Scientist: This site on ribosome hibernation promoting factor mixes acidic side chains with small hydrophobic patches, spread over helices, strands and loops. How does a nanobody cover the greasy parts while satisfying the polar ones?

The target is: MQIQITGRHLEVTPALKQYVDEKLSKLDNHFDHIIAARVILSVEKGKQMAEAVINVPGTEFVAKSDSQDMYATIDMLQDKLDAQVRKHKQKLKDHRAERPEAEALMADDEVVDIDEER

The starting nanobody is: QVQLVESGGGLVQAGGSLRLSCAASGSTNNINEMGWYRQAPGKERELVAAISPVGNTIYADSVKGRFTISRDNAKNTVYLQMNSLKPEDTAVYYCNFHGPQSETEDGFSETYWGKGTPVTVSS

Colleague: Each step tests substitutions on the template, the best design so far. The structures and effects are computational: a prediction, not an assay, decides each outcome. Numbering runs sequentially along each chain, not by an antibody scheme.

Scientist: With serine 52 to aspartate in the binder's CDR2, is the variant predicted to hold the target as well as before?

Colleague: No, far less well. Ser52 hydrogen-bonds to the target's Asp69 and rests against its Tyr71, whereas the variant finds no reliable placement. A carboxylate here would lose the hydroxyl donor and probably repel Asp69.

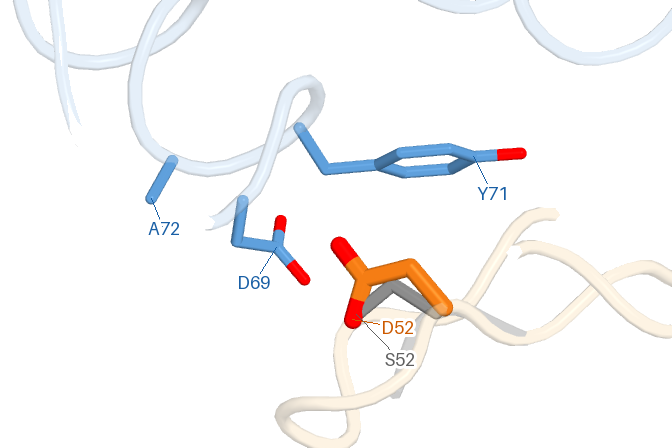
Serine 52 to aspartate, overlaid on the template's pose near Asp69 and Tyr71, with the old side chain gray, the new one orange and target residues blue. The close-ups each come from a single predicted structure, whose polar contacts are dashed; the text counts only contacts that most of the models share.

Scientist: How would binding shift with asparagine 56 to glycine in CDR2, plus glycine 107 to threonine in CDR3?

Colleague: It would probably strengthen greatly, and this becomes the template. Asn56 lies against the target's Tyr71, which Gly56 only grazes. Gly107 skims the target's His9 and Leu10, and Thr107 just His9. These contacts don't explain the gain, and neither substitution can be credited alone.

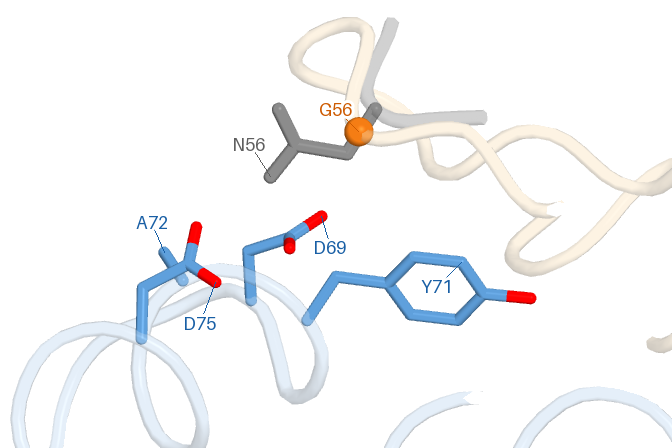
Asparagine 56 to glycine, near the target's Asp69, Tyr71, Ala72 and Asp75.

Scientist: Which direction does binding move with serine 52 to glycine?

Colleague: Downward, in the prediction. The hydrogen bond to the target's Asp69 disappears and contact with Tyr71 fades, although the binder's Pro53 now leans on Asp69. Since glycine adds no charge or bulk, the serine side chain itself seems to contribute.

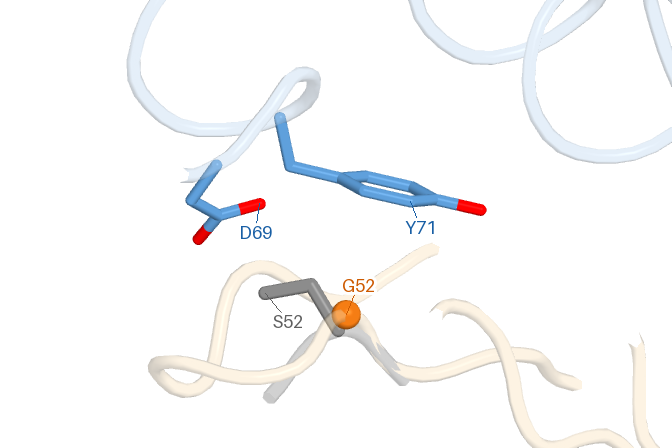
Serine 52 to glycine, beside the target's Asp69 and Tyr71.

Scientist: What verdict would you give isoleucine 51 to glycine together with serine 52 to aspartate?

Colleague: Very unfavourable; predicted binding falls steeply. Ile51 only brushes the target's Tyr71, Ser52 supplies the bond to Asp69, and without them no dependable complex emerges. Aspartate is already damaging alone, so we learn only that Gly51 doesn't rescue it.

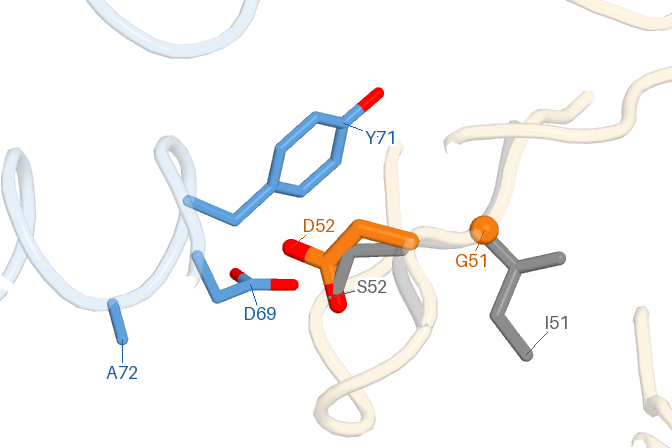
Isoleucine 51 to glycine and serine 52 to aspartate, overlaid on the template's pose near the target's Asp69 and Tyr71.

Scientist: How does alanine 50 to valine with serine 52 to arginine compare with the template?

Colleague: It probably underperforms by a wide margin. Ala50 lightly touches the target's Ala15 and Tyr71, next to where Ser52 meets Asp69, and the variant's placement is uncertain. Arginine could complement Asp69 in charge, but both replacements are larger, so crowding is plausible.

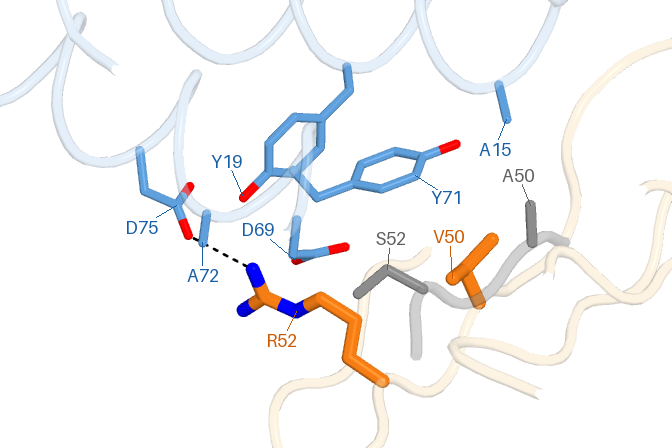
Alanine 50 to valine and serine 52 to arginine, near the target's Ala15, Asp69 and Tyr71.

Scientist: Is serine 52 to glutamate with valine 54 to isoleucine predicted to improve on the template?

Colleague: No, it is a large setback. Both original residues contact the target's Asp69, and the variant has no convincing pose. Glutamate may repeat aspartate's charge conflict, though the bulkier Ile54 could share the blame.

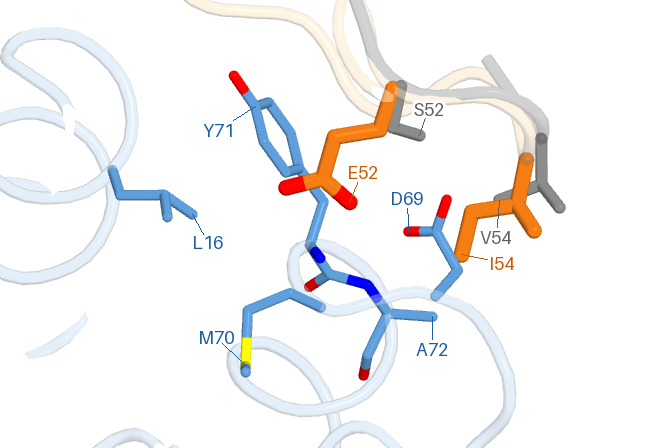
Serine 52 to glutamate and valine 54 to isoleucine, overlaid on the template's pose near the target's Asp69 and Tyr71.

Scientist: Does the binder hold on as well with threonine 57 to proline and tyrosine 59 to arginine?

Colleague: No, it is expected to hold less well. Arg59 keeps Tyr59's hydrogen bond to the target's Gln18, which uses the binder's backbone. Pro57 still grazes the target's Tyr19 but loses Thr57's faint contact with Tyr71. Elsewhere, the binder's Glu33 stops packing on Thr13 and its Ile58 leaves Ala15, while new contacts form with Pro14, Tyr71 and Ala72. Proline may reshape the backbone, but the cause isn't isolated.

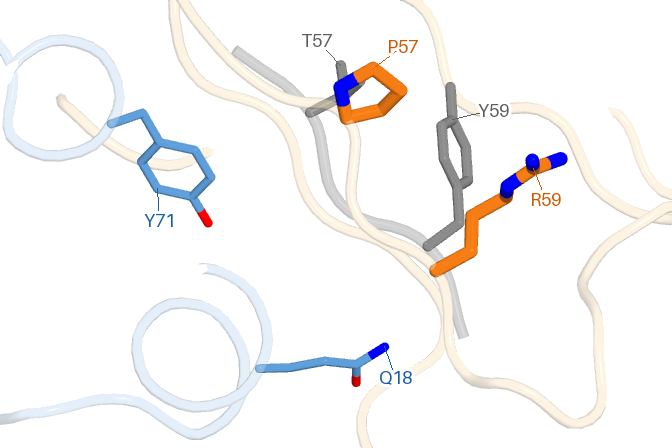
Threonine 57 to proline and tyrosine 59 to arginine, with the target's Gln18 and Tyr71.

Scientist: What happens to binding with phenylalanine 108 to tyrosine and threonine 111 to asparagine, both in CDR3?

Colleague: It would probably strengthen, and both enter the template. Phe108 lies against the target's Glu11, whereas Tyr108 has no lasting contact. Thr111 has none in the outgoing template, while Asn111 just reaches Glu11. The binder's framework Leu47 also settles onto the target's Pro14. The pair may reseat the binder a little, but the contacts offer no clear explanation.

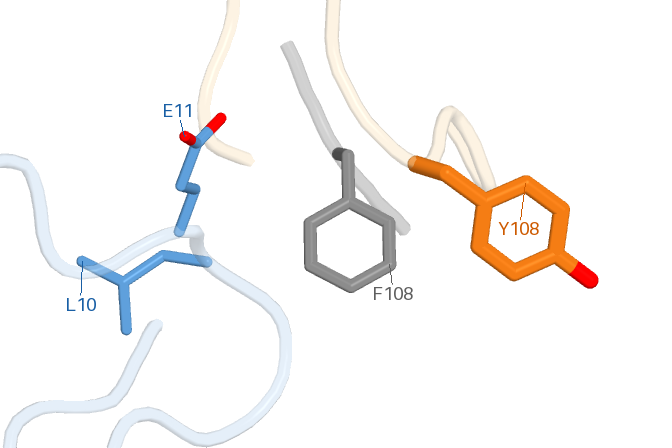
Phenylalanine 108 to tyrosine, near the target's Leu10 and Glu11.

Scientist: Which way does binding go with glutamate 33 to tyrosine in CDR1 and proline 53 to tyrosine in CDR2?

Colleague: Sharply downward, by prediction. Glu33 hydrogen-bonds to the target's Thr13 and Tyr71, while Pro53 sits at the edge of Asp69. With two aromatic rings there, no trustworthy pose appears. Lost hydrogen bonds and added bulk are both possible causes.

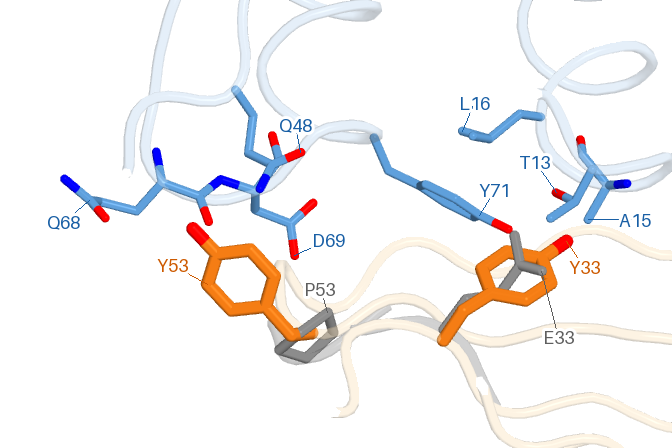
Glutamate 33 and proline 53 each changed to tyrosine, overlaid on the template's pose near the target's Thr13, Asp69 and Tyr71.

Scientist: What is your verdict on histidine 98 to arginine, in CDR3?

Colleague: Strongly unfavourable; modelled binding goes down. His98 fits against the target's Glu11 and Thr13, but the arginine variant cannot be placed with confidence. Despite the chance of a salt bridge to Glu11, a long, flexible side chain apparently cannot replace the compact ring.

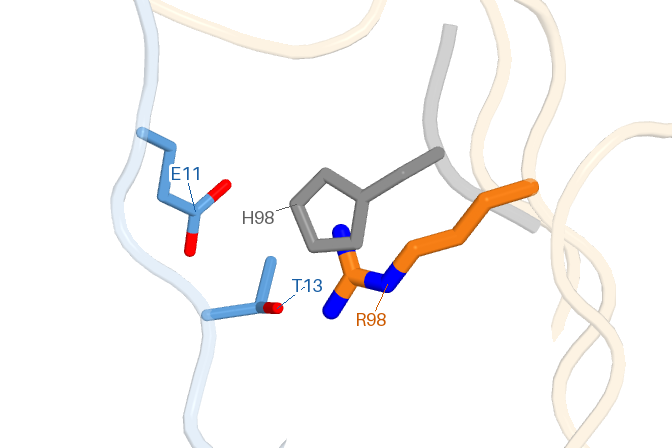
Histidine 98 to arginine, beside the target's Glu11 and Thr13.

Scientist: How does glutamate 33 to glutamine measure up against the template?

Colleague: It probably falls far short. Glu33's bonds to the target's Thr13 and Tyr71 give way to an unresolved binding mode. Glutamine is nearly the same size, but trades a charged oxygen for a hydrogen-donating amide group. That suggests the two target hydroxyls prefer a carboxylate acceptor.

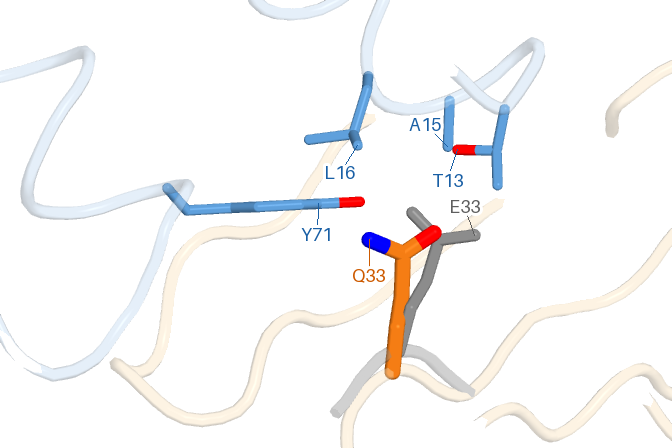
Glutamate 33 to glutamine, overlaid on the template's pose near the target's Thr13 and Tyr71.

Scientist: Is proline 53 to threonine alone a predicted improvement?

Colleague: No, it is a long way backward. Thr53 makes a hydrogen bond to the target's Asp69, which Pro53 scarcely reaches, but the binder's Val54 loses its backbone bond to that same residue. Proline's rigidity may hold the loop in a shape worth more than the new bond.

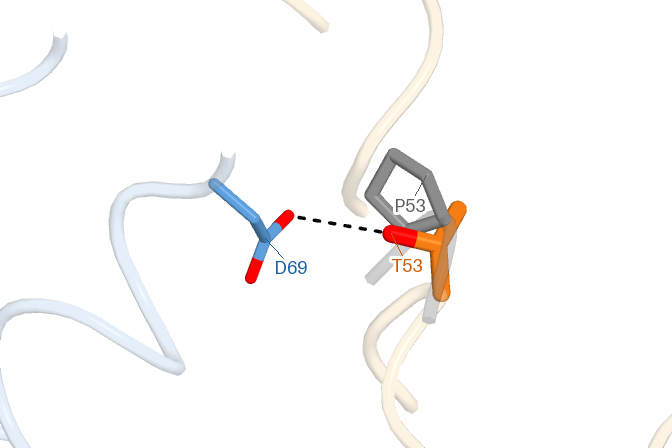
Proline 53 to threonine, beside the target's Asp69.

Scientist: With isoleucine 58 to leucine in CDR2, is the hold on the target as good as before?

Colleague: No, it is predicted to be much poorer. Ile58 nestles among Ala15, Gln18, Tyr19 and Glu22 on a target helix, while the leucine variant has no credible docking. Both are equally large and greasy, so isoleucine's branching close to the backbone probably matters for the fit.

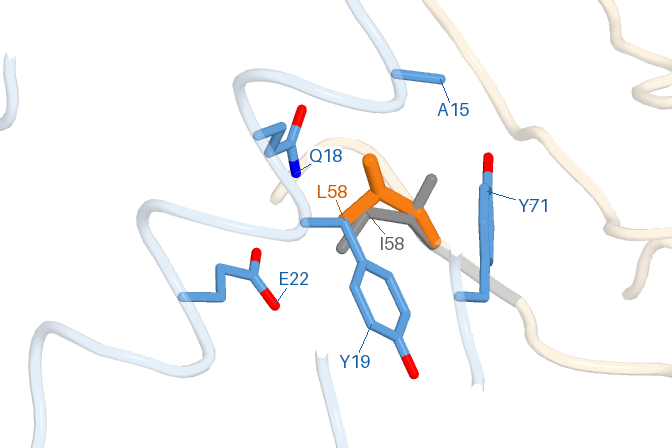
Isoleucine 58 to leucine, overlaid on the template's pose near the target's Ala15, Gln18, Tyr19 and Glu22.

Scientist: How would binding respond to threonine 57 to isoleucine with serine 109 to arginine?

Colleague: It would likely weaken greatly. Thr57 only skims the target's Tyr19 and Tyr71, and Ser109 its Glu11, yet the variant's position becomes unreliable. Such light contacts don't account for the loss, and either substitution could be responsible.

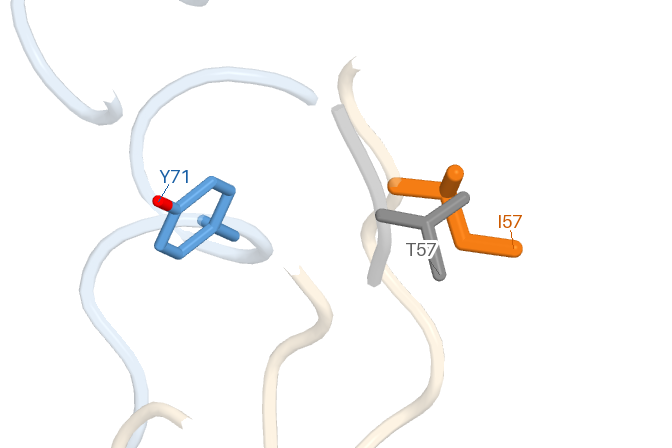
Threonine 57 to isoleucine, near the target's Tyr71.

Scientist: Where does binding head with serine 52 to arginine and glycine 56 to phenylalanine?

Colleague: Far downward, as computed. Ser52 bonds to the target's Asp69, and both it and Gly56 adjoin Tyr71. Their large replacements leave no well-defined complex. Crowding again seems likely, although arginine is never tested alone at this position.

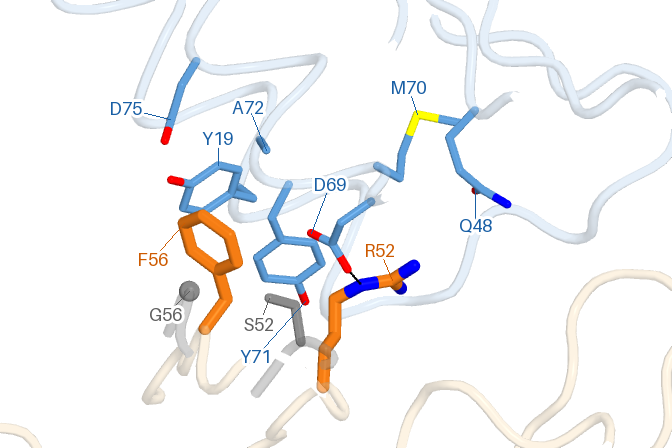
Serine 52 to arginine and glycine 56 to phenylalanine, near the target's Tyr19, Asp69 and Tyr71.

Scientist: How would you judge proline 53 to asparagine?

Colleague: Unfavourable; predicted binding drops, though less than with threonine. Asn53, like Pro53, hardly touches the target's Asp69, but Val54's backbone bond to it vanishes again. Two different replacements losing the same bond supports the idea that proline shapes this loop.

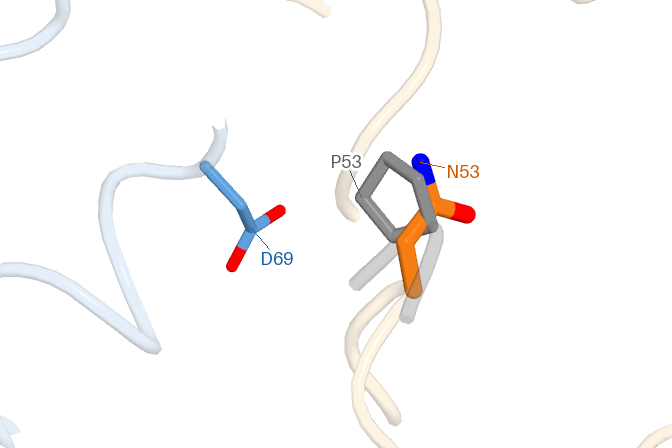
Proline 53 to asparagine, beside the target's Asp69.

Scientist: How does asparagine 32 to isoleucine, in CDR1, fare against the template?

Colleague: It probably outperforms it, and becomes the new template. Asn32 only brushes the target's Gln48, whereas Ile32 presses against Val43 on a target strand, a natural hydrophobic pairing. The binder's Ile31 gains a backbone hydrogen bond to Gln48, its Glu33 shifts its packing from Thr13 to Leu16, and its Tyr108 meets His9. The hydrophobic contact may help seat the whole loop.

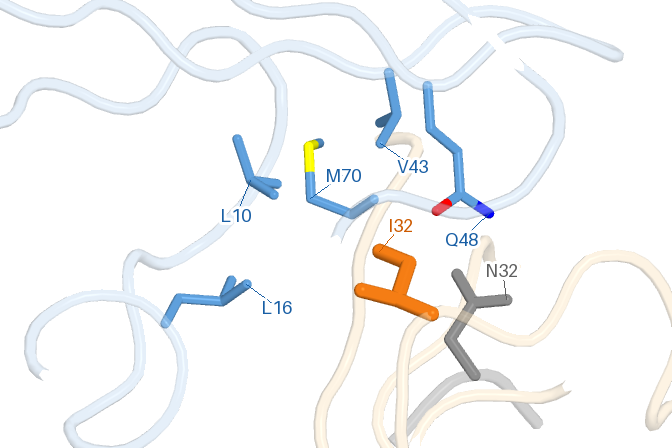
Asparagine 32 to isoleucine, near the target's Leu16, Val43 and Gln48.

Scientist: Is asparagine 29 to threonine, also in CDR1, expected to be an improvement?

Colleague: No, roughly equal, so the template stays. Neither residue keeps contact with the target. The binder's framework Tyr37 gains a hydrogen bond to the backbone of the target's Ala15, without evident benefit.

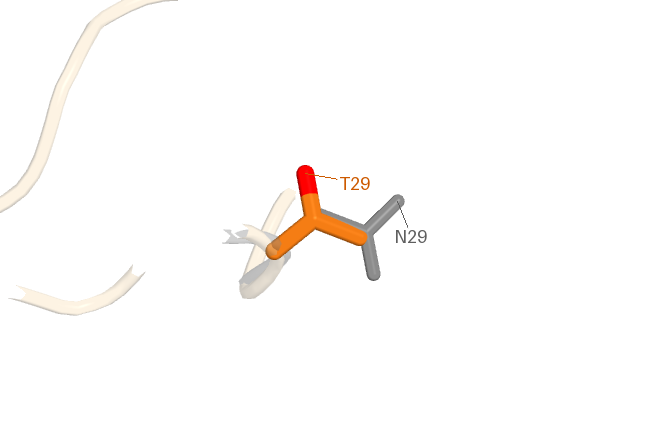
Asparagine 29 to threonine, with no target residue close enough to draw.

Scientist: Which design is best overall?

Colleague: The one carrying Ile32, Gly56, Thr107, Tyr108 and Asn111. It has a confidently modelled interface and is predicted to bind far better than the start.

Its sequence is: QVQLVESGGGLVQAGGSLRLSCAASGSTNNIIEMGWYRQAPGKERELVAAISPVGGTIYADSVKGRFTISRDNAKNTVYLQMNSLKPEDTAVYYCNFHGPQSETEDTYSENYWGKGTPVTVSS

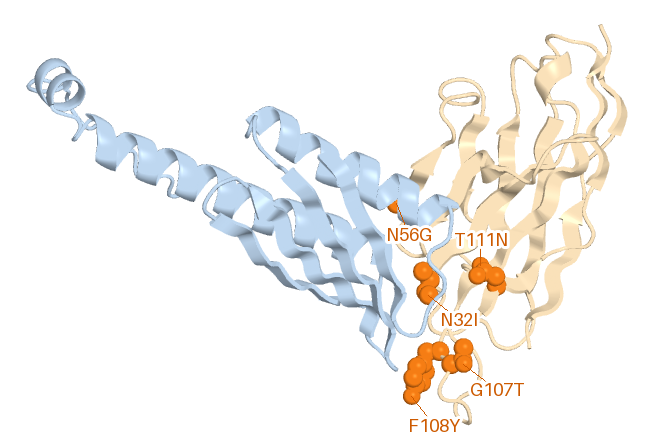
The final complex, with the target pale blue, the binder pale orange and side chains that differ from the start as orange spheres.

Scientist: So what does this target want from a binder?

Colleague: The predictions favor a carboxylate at binder position 33 for the target's Thr13 and Tyr71, and a small hydroxyl at 52 for Asp69. They favor Pro53, apparently to aim Val54's backbone at Asp69, isoleucine at 58 against the helix, and the compact His98 against Thr13. Position 32 benefits from a hydrophobic side chain that reaches Val43.

Around that core, the binder's Tyr37 and Leu47 cover the target's Pro14, and its Lys64 forms a salt bridge with Glu22. In CDR3, Tyr108 and Ser109 meet His9, and Asn111 hydrogen-bonds to Glu11. Gly56, Thr107, Tyr108 and Asn111 are supported only in the pairs tested.

The predictions argue against acidic or bulky residues at 52, and against adding arginine merely because a target acid is nearby. They also warn against assuming that similar residues are interchangeable: glutamine at 33 and leucine at 58 each cost much of the predicted binding.